Q: The target is a type II toxin-antitoxin system mRNA interferase toxin of the RelE/StbE family, from Lactobacillus crispatus.

Target sequence: MKRRELRYEEACKKDLKFLSKVDRTIITDVKAAVDILLDYELLPDEYKDHPLQRLYSGYNDFHVRDPEKGEKPDDKNDVVIYKLQNSGKKLLLVRVGSHLKLFHDQYSSK

Starting minibinder: QRRFFRLSRRFRRFFRRLARSGKSLEDFVADFVLKIFGIDNADEFSAFVRDFFSRNPGWISRLKERLSPEEAAAVLVDVVYEQWKRFLRRRR

This is the structural model for those sequences.
Amino acid sequence: MKRRELRYEEACKKDLKFLSKVDRTIITDVKAAVDILLDYELLPDEYKDHPLQRLYSGYNDFHVRDPEKGEKPDDKNDVVIYKLQNSGKKLLLVRVGSHLKLFHDQYSSK
Amino acid sequence: QRRFFRLSRRFRRFFRRLARSGKSLEDFVADFVLKIFGIDNADEFSAFVRDFFSRNPGWISRLKERLSPEEAAAVLVDVVYEQWKRFLRRRR
């Protein structure tokens, strides 16, 4: 498979800028997962990559960090929302952040 | 469209030699990465590879289903090495 072209939505650029100030280690984790997805069809199971539904139909998310045991999943998950374009030749990163923040604010308003 | 990974002649020669030895894909990946990338802590890396395979059985099964053994090994070498570097960064 040929390496995909990486693109960012403006909201994702803002998300990454914010995260770089508060937790730079998430940036390296995101990069590691994105590098896999740029060169391969699928992510390892542990990323829990899956299609989104309803208002986010056509997008996927995957988890770069899971909550520690005993924590609520939605409060501590860090996820990446992405979309493949041009028959999979382009990878568009849409958002990066905690699951609670991204889905509580509802992406559909855009 | 799917494309073969850029495999060196060194990788293909090494893969054919180890395939004849009867080693599992897991053992091949561990041995190749240790030898080629010069991993300092061999025991820790071997345990990491074993854990990675146990954590990602569906993905590995999918690779074996869609790719030749040589191609699947090449994907696993690339991904396991990157995940090992991530593992080391998180320990700090």

A: All structures and outcomes here are computed, so any verdict on binding is a prediction rather than a measurement.

Q: Does Q1P leave the binder's affinity intact?

A: Yes, predicted affinity is about the same. Neither glutamine nor proline at the binder's first position makes steady contact with the target. A hydrogen bond from binder Arg86 to target Tyr47 disappears, at no apparent cost. The starting sequence remains the working design.

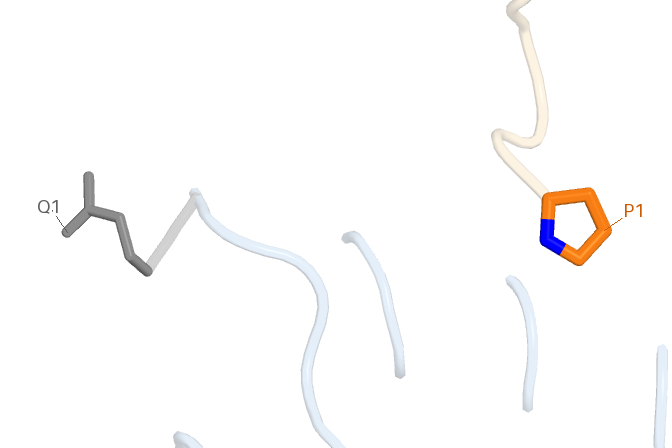
Q1P, with the old binder laid onto the new pose and no target residue near enough to draw; close-ups show old side chains in gray, new ones in orange and target residues in blue. The close-ups each come from a single predicted structure, whose polar contacts are dashed; only those that persist from model to model count as bonds in the text.

Q: Does N56V with R86N compromise recognition of the target?

A: Yes, predicted recognition is badly compromised, and the binder has no reliable placement. In the working design, its loop residue Asn56 rests against target Pro44 and Glu46, hydrogen bonding to the backbone of Asp45 and Glu46 and to the Glu46 side chain. Binder Arg86, in helix 5, forms a salt bridge with target Asp29 and hydrogen bonds to Tyr47 and the Val64 backbone.

Valine has no polar side-chain group, and asparagine lacks arginine's reach and charge. Either loss could be responsible, and both edits are dropped.

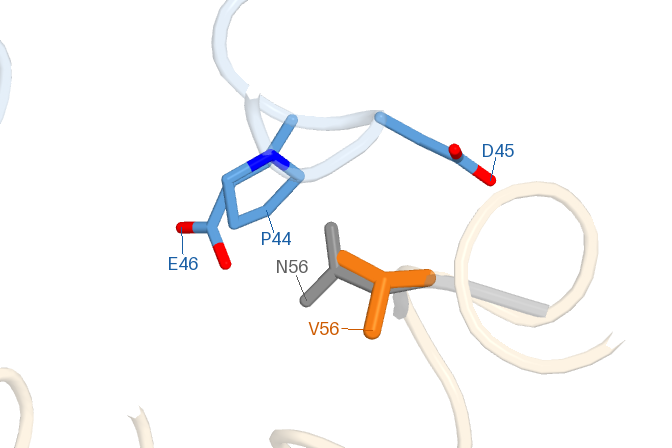
N56V laid onto the earlier pose, with target Pro44, Asp45 and Glu46.

Q: Would swapping the working design for the F4L candidate improve our hit?

A: No, it is predicted to be a lateral change. Position 4 lies in a loop near the binder's start and has no lasting target contact with either side chain, so the aromatic ring seems dispensable for binding. The working design stays as it is.

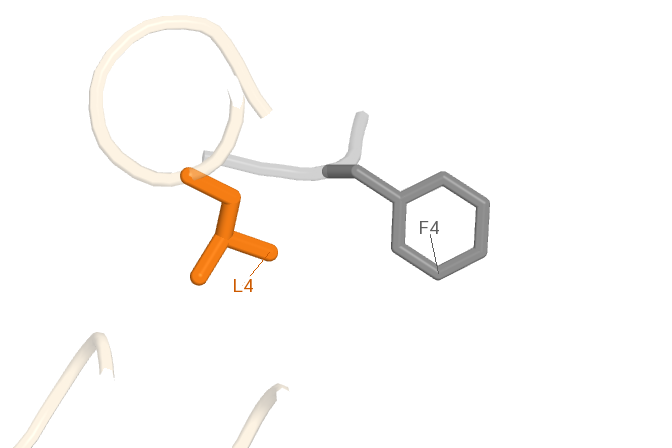
F4L, with the old binder laid onto the new pose and no target residue within drawing range.

Q: Could D27G give the binder a tighter hold?

A: No, the modelled hold stays similar. Position 27, in the binder's helix 2, does not engage the target as aspartate or glycine. Elsewhere, binder Arg90 comes to rest against target Arg65, without evident benefit. The edit is not kept.

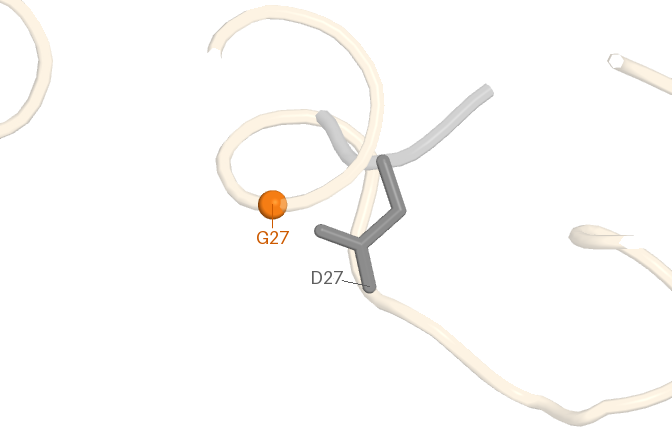
D27G, with no target residue close enough to show.

Q: Does D51R with E82K reduce the binder's affinity?

A: No, it raises the predicted affinity. In helix 5, binder Glu82 has no steady partner, whereas Lys82 forms a salt bridge with target Asp35. Position 51, in helix 3, stays out of contact, though nearby binder Arg55 now also packs against target Glu46.

The new salt bridge is the most visible explanation, but both edits turn a negative charge positive, which may suit this acidic target surface. Neither can take sole credit, and both enter the working design.

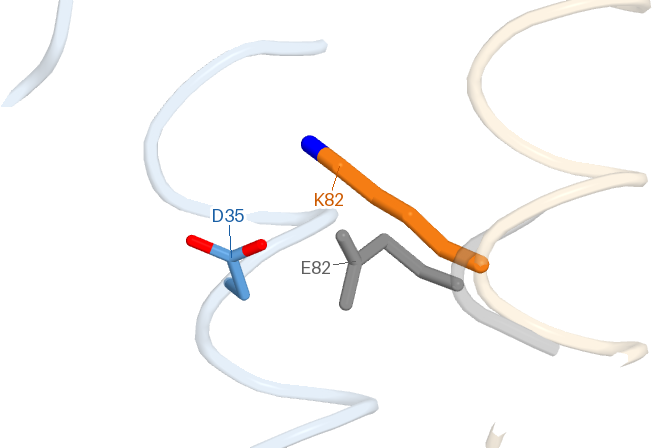
E82K, with target Asp35.

Q: How does binding shift, if at all, with K82Y?

A: It shifts downward in the prediction. The binder's tyrosine packs against target Thr28 and Ala32 and hydrogen bonds to Asp29 and to the backbone of Thr28 and Asp29. The pose moves, and binder Arg89 picks up a salt bridge with target Asp29.

The bridge to target Asp35 is gone, however. That charge pair, or the pose that goes with it, appears to be worth more than all the new contacts. Lys82 stays.

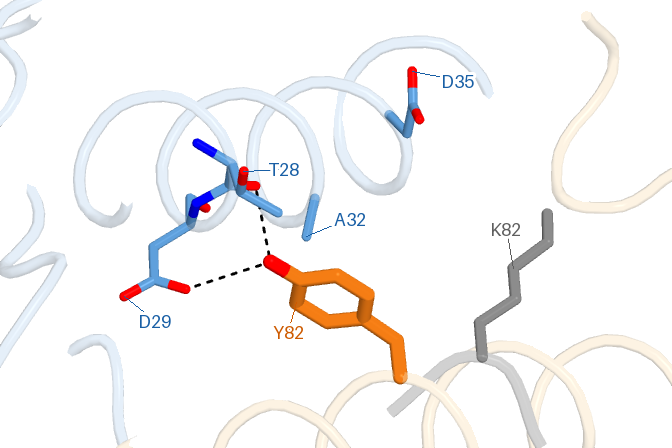
K82Y, with target Thr28, Asp29, Ala32 and Asp35.

Q: Does D78L leave affinity intact?

A: No, predicted affinity drops sharply. Binder Asp78, in helix 5, hydrogen bonds to target Tyr40. Leucine cannot accept that bond and finds no steady contact of its own. A new salt bridge between binder Arg62 and target Glu41 does not compensate. The polar link to the tyrosine seems important, and Asp78 is retained.

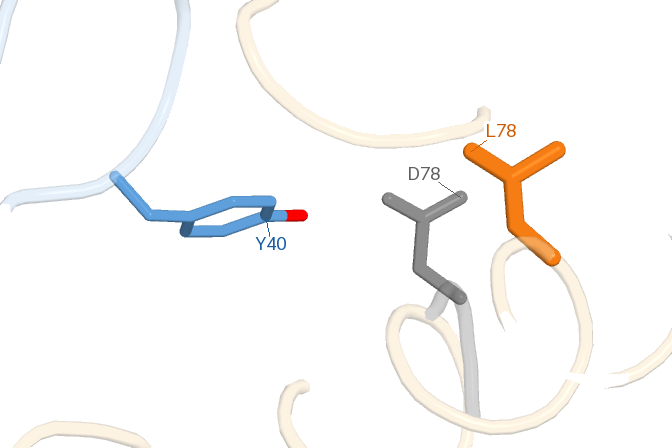
D78L, with target Tyr40.

Q: Does R66L with R90F compromise recognition?

A: Yes, modelled recognition suffers. Binder Arg66, in helix 4, has a salt bridge with target Glu41, while leucine makes no steady contact. Near the end of helix 5, binder Arg90 pairs with target Asp29, although it also lies near the positive Arg65. Phenylalanine there packs against target Thr25 and Asp29 instead.

Losing two salt bridges plausibly outweighs that packing, but the cost cannot be divided between the edits. Both arginines stay.

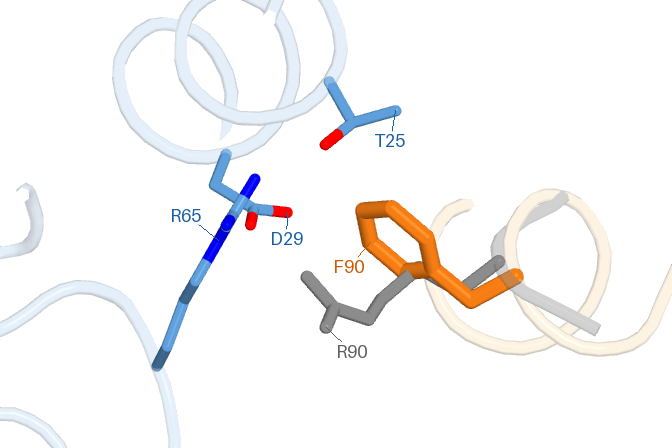
R90F, with target Thr25, Asp29 and Arg65.

Q: Would the candidate with N56H and R90S be a better hit than the working design?

A: No, it is a major predicted setback, with no trustworthy pose to inspect. Histidine can form hydrogen bonds, but its ring may not fit where binder Asn56 nestles against target Pro44, Asp45 and Glu46. Serine cannot reproduce the salt bridge from binder Arg90 to target Asp29. Either edit could contribute, and neither is kept.

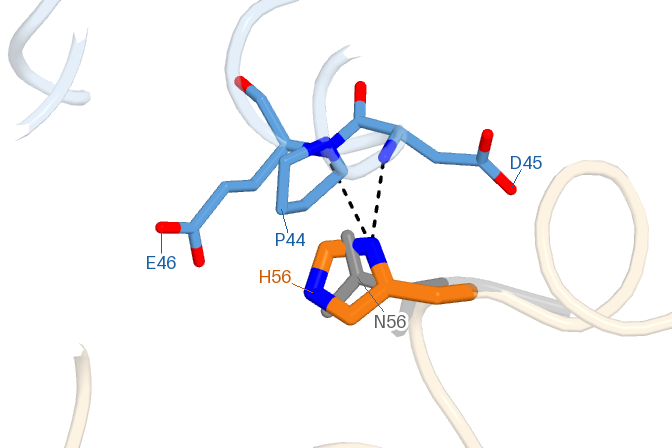
N56H, with target Pro44, Asp45 and Glu46.

Q: Could R62E tighten the hold?

A: No, the computed hold is much the same. Binder Arg62, in helix 4, lies against target Leu42, and glutamate does too. Since reversing the charge makes little difference, the contact probably relies on the hydrocarbon stretch that both side chains share. The working design keeps Arg62.

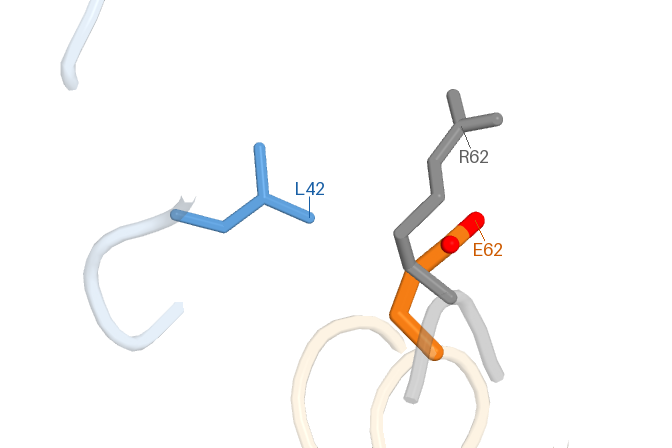
R62E, with target Leu42.

Q: Does R62Q with R66V reduce affinity?

A: Yes, it reduces the predicted affinity. Binder Gln62 still packs against target Leu42, but Val66 gives up the salt bridge with target Glu41 and gains nothing in return. Position 62 tolerates glutamate, and both candidates lacking Arg66 fare worse, so suspicion falls on position 66, although neither changes it alone. Both edits are set aside.

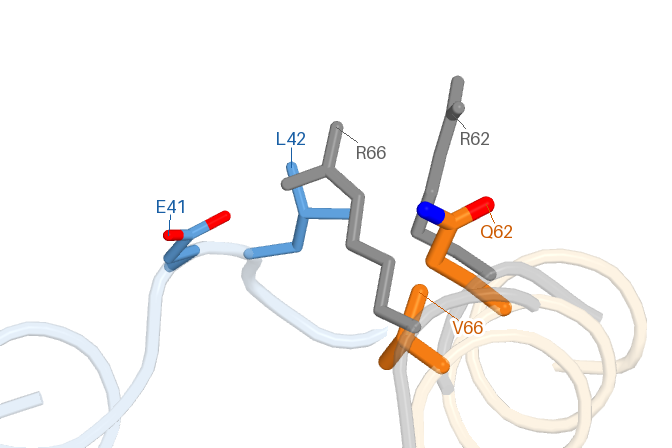
R62Q and R66V, with target Glu41 and Leu42.

Q: Which way, if any, does binding shift with N56K?

A: Predicted binding shifts far downward, and no dependable pose emerges. This single edit shows that binder Asn56 matters in its own right. Lysine might seem a good match for target Asp45 and Glu46, but much of asparagine's hydrogen bonding is to their backbone. That probably calls for a short amide in just the right place, which a long, charged side chain cannot supply. Asn56 stays.

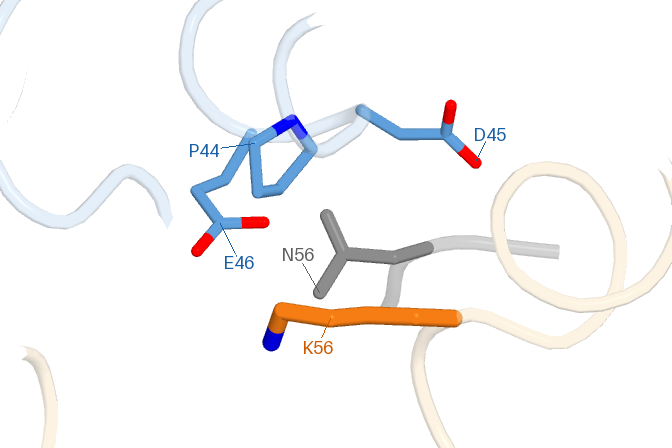
N56K, with target Pro44, Asp45 and Glu46.

Q: Does affinity stay intact with R55E and N56Y together?

A: No, expected affinity falls steeply, and the binder's position is again uncertain. Binder Arg55, in helix 3, packs against target Glu46 and forms a salt bridge with it, so glutamate would turn attraction into repulsion. Tyrosine replaces the compact amide of binder Asn56 with a bulky ring. Because an edit at 56 alone can be this damaging, the share due to R55E is unknown. Neither is carried forward.

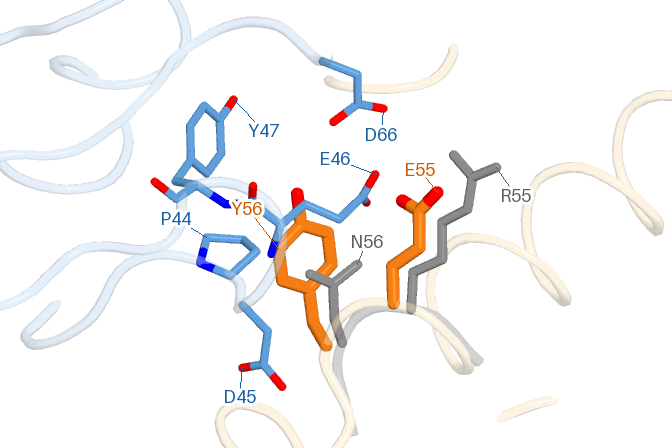
N56Y and R55E laid onto the earlier pose, with target Pro44, Asp45, Glu46, Tyr47 and Asp66.

Q: Does V79A compromise recognition?

A: Yes, predicted recognition is severely compromised. Binder Val79, in helix 5, packs against target Ile36 and Tyr40, while alanine keeps neither contact. Binder Phe52 also loses touch with target Pro44, and a new contact between binder Phe4 and target Asp39 does not make up for it. Valine's two methyl groups likely fill a hydrophobic space that helps seat the binder, so it stays.

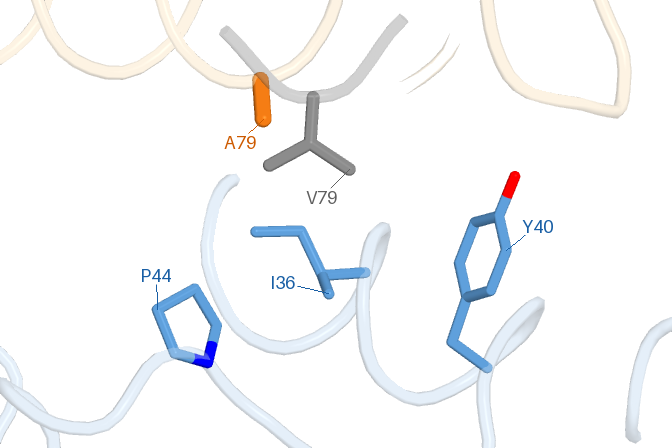
V79A, with target Ile36, Tyr40 and Pro44.

Q: Would swapping in R89E improve our hit?

A: Yes, it is a predicted improvement. Binder Arg89, late in helix 5, only grazes target Thr28, whereas glutamate packs against it. No new salt bridge or hydrogen bond to the target appears, so the contacts explain little of the gain. It does caution against assuming that positive charge helps everywhere on this binder. Glu89 joins the working design.

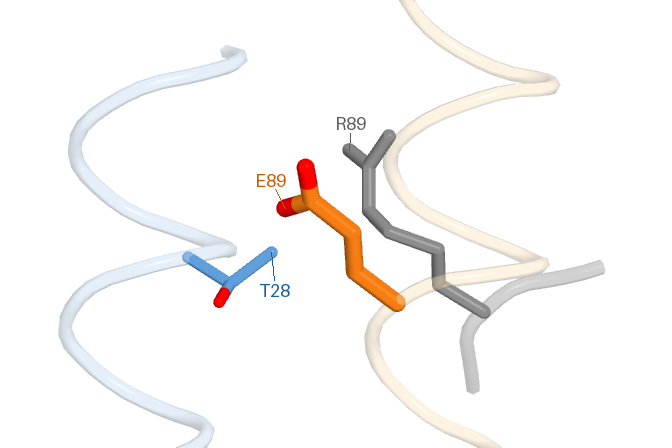
R89E, with target Thr28.

Q: Could W59F give the binder a tighter hold?

A: Yes, the modelled hold is tighter. Binder Trp59, in helix 4, packs against target Leu42, Leu43 and Pro44 and hydrogen bonds to the Leu42 backbone. Phenylalanine loses that bond but keeps the packing, as well as the hydrogen bond from its own backbone to target Asp45.

Binder Arg66 now also packs against target Leu42, and binder Gln83 against target Tyr47. The smaller ring may let the surfaces settle together more closely. Phe59 is kept.

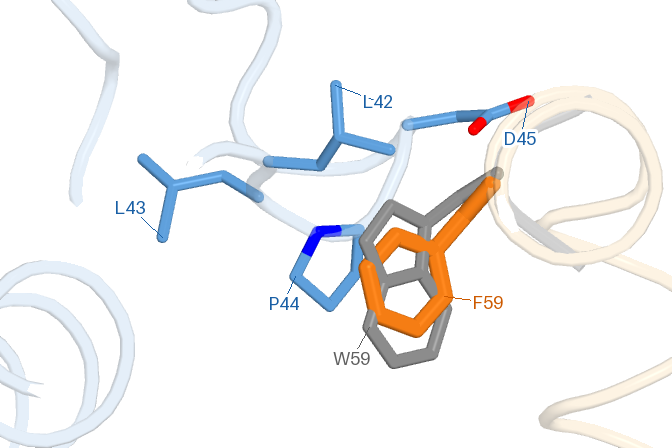
W59F, with target Leu42, Leu43, Pro44 and Asp45.

Q: Which design comes out best overall?

A: The one carrying D51R, W59F, E82K and R89E. It is predicted to bind far better than the starting design, and its interface is modelled with confidence.

Final sequence: QRRFFRLSRRFRRFFRRLARSGKSLEDFVADFVLKIFGIDNADEFSAFVRRFFSRNPGFISRLKERLSPEEAAAVLVDVVYKQWKRFLERRR

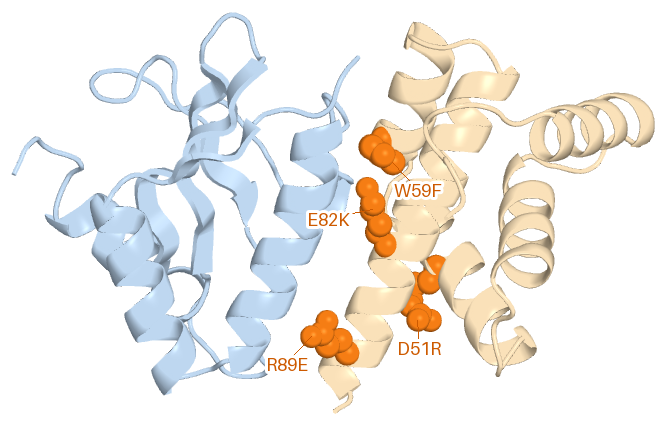
The final complex, with the target in pale blue, the binder in pale orange and side chains that differ from the start as orange spheres.

Q: What does this target want from a binder?

A: The predictions favor a precise fit along the target's stretch from Leu42 to Glu46. That means asparagine at binder position 56 for the backbone hydrogen bonds and an aromatic ring at 59, with phenylalanine ahead of tryptophan. On helix 5, they favor the hydrophobic bulk of Val79 against target Ile36 and Tyr40, and a hydrogen-bond acceptor, Asp78, for Tyr40.

They also favor positive side chains that meet specific acids. Binder Lys82 reaches target Asp35 and, in the final design, Asp39. Binder Arg55 pairs with target Glu46, Arg66 with Glu41, and Arg86 and Arg90 with Asp29, though these arginines are only ever changed alongside other residues. Glutamate is preferred to arginine at binder position 89, while the single edits at 1, 4, 27 and 62 make little difference.

The predictions argue against replacing Asn56, shrinking Val79, or trading a salt bridge or the hydrogen bond at 78 for a hydrophobic side chain, even when new contacts appear in exchange.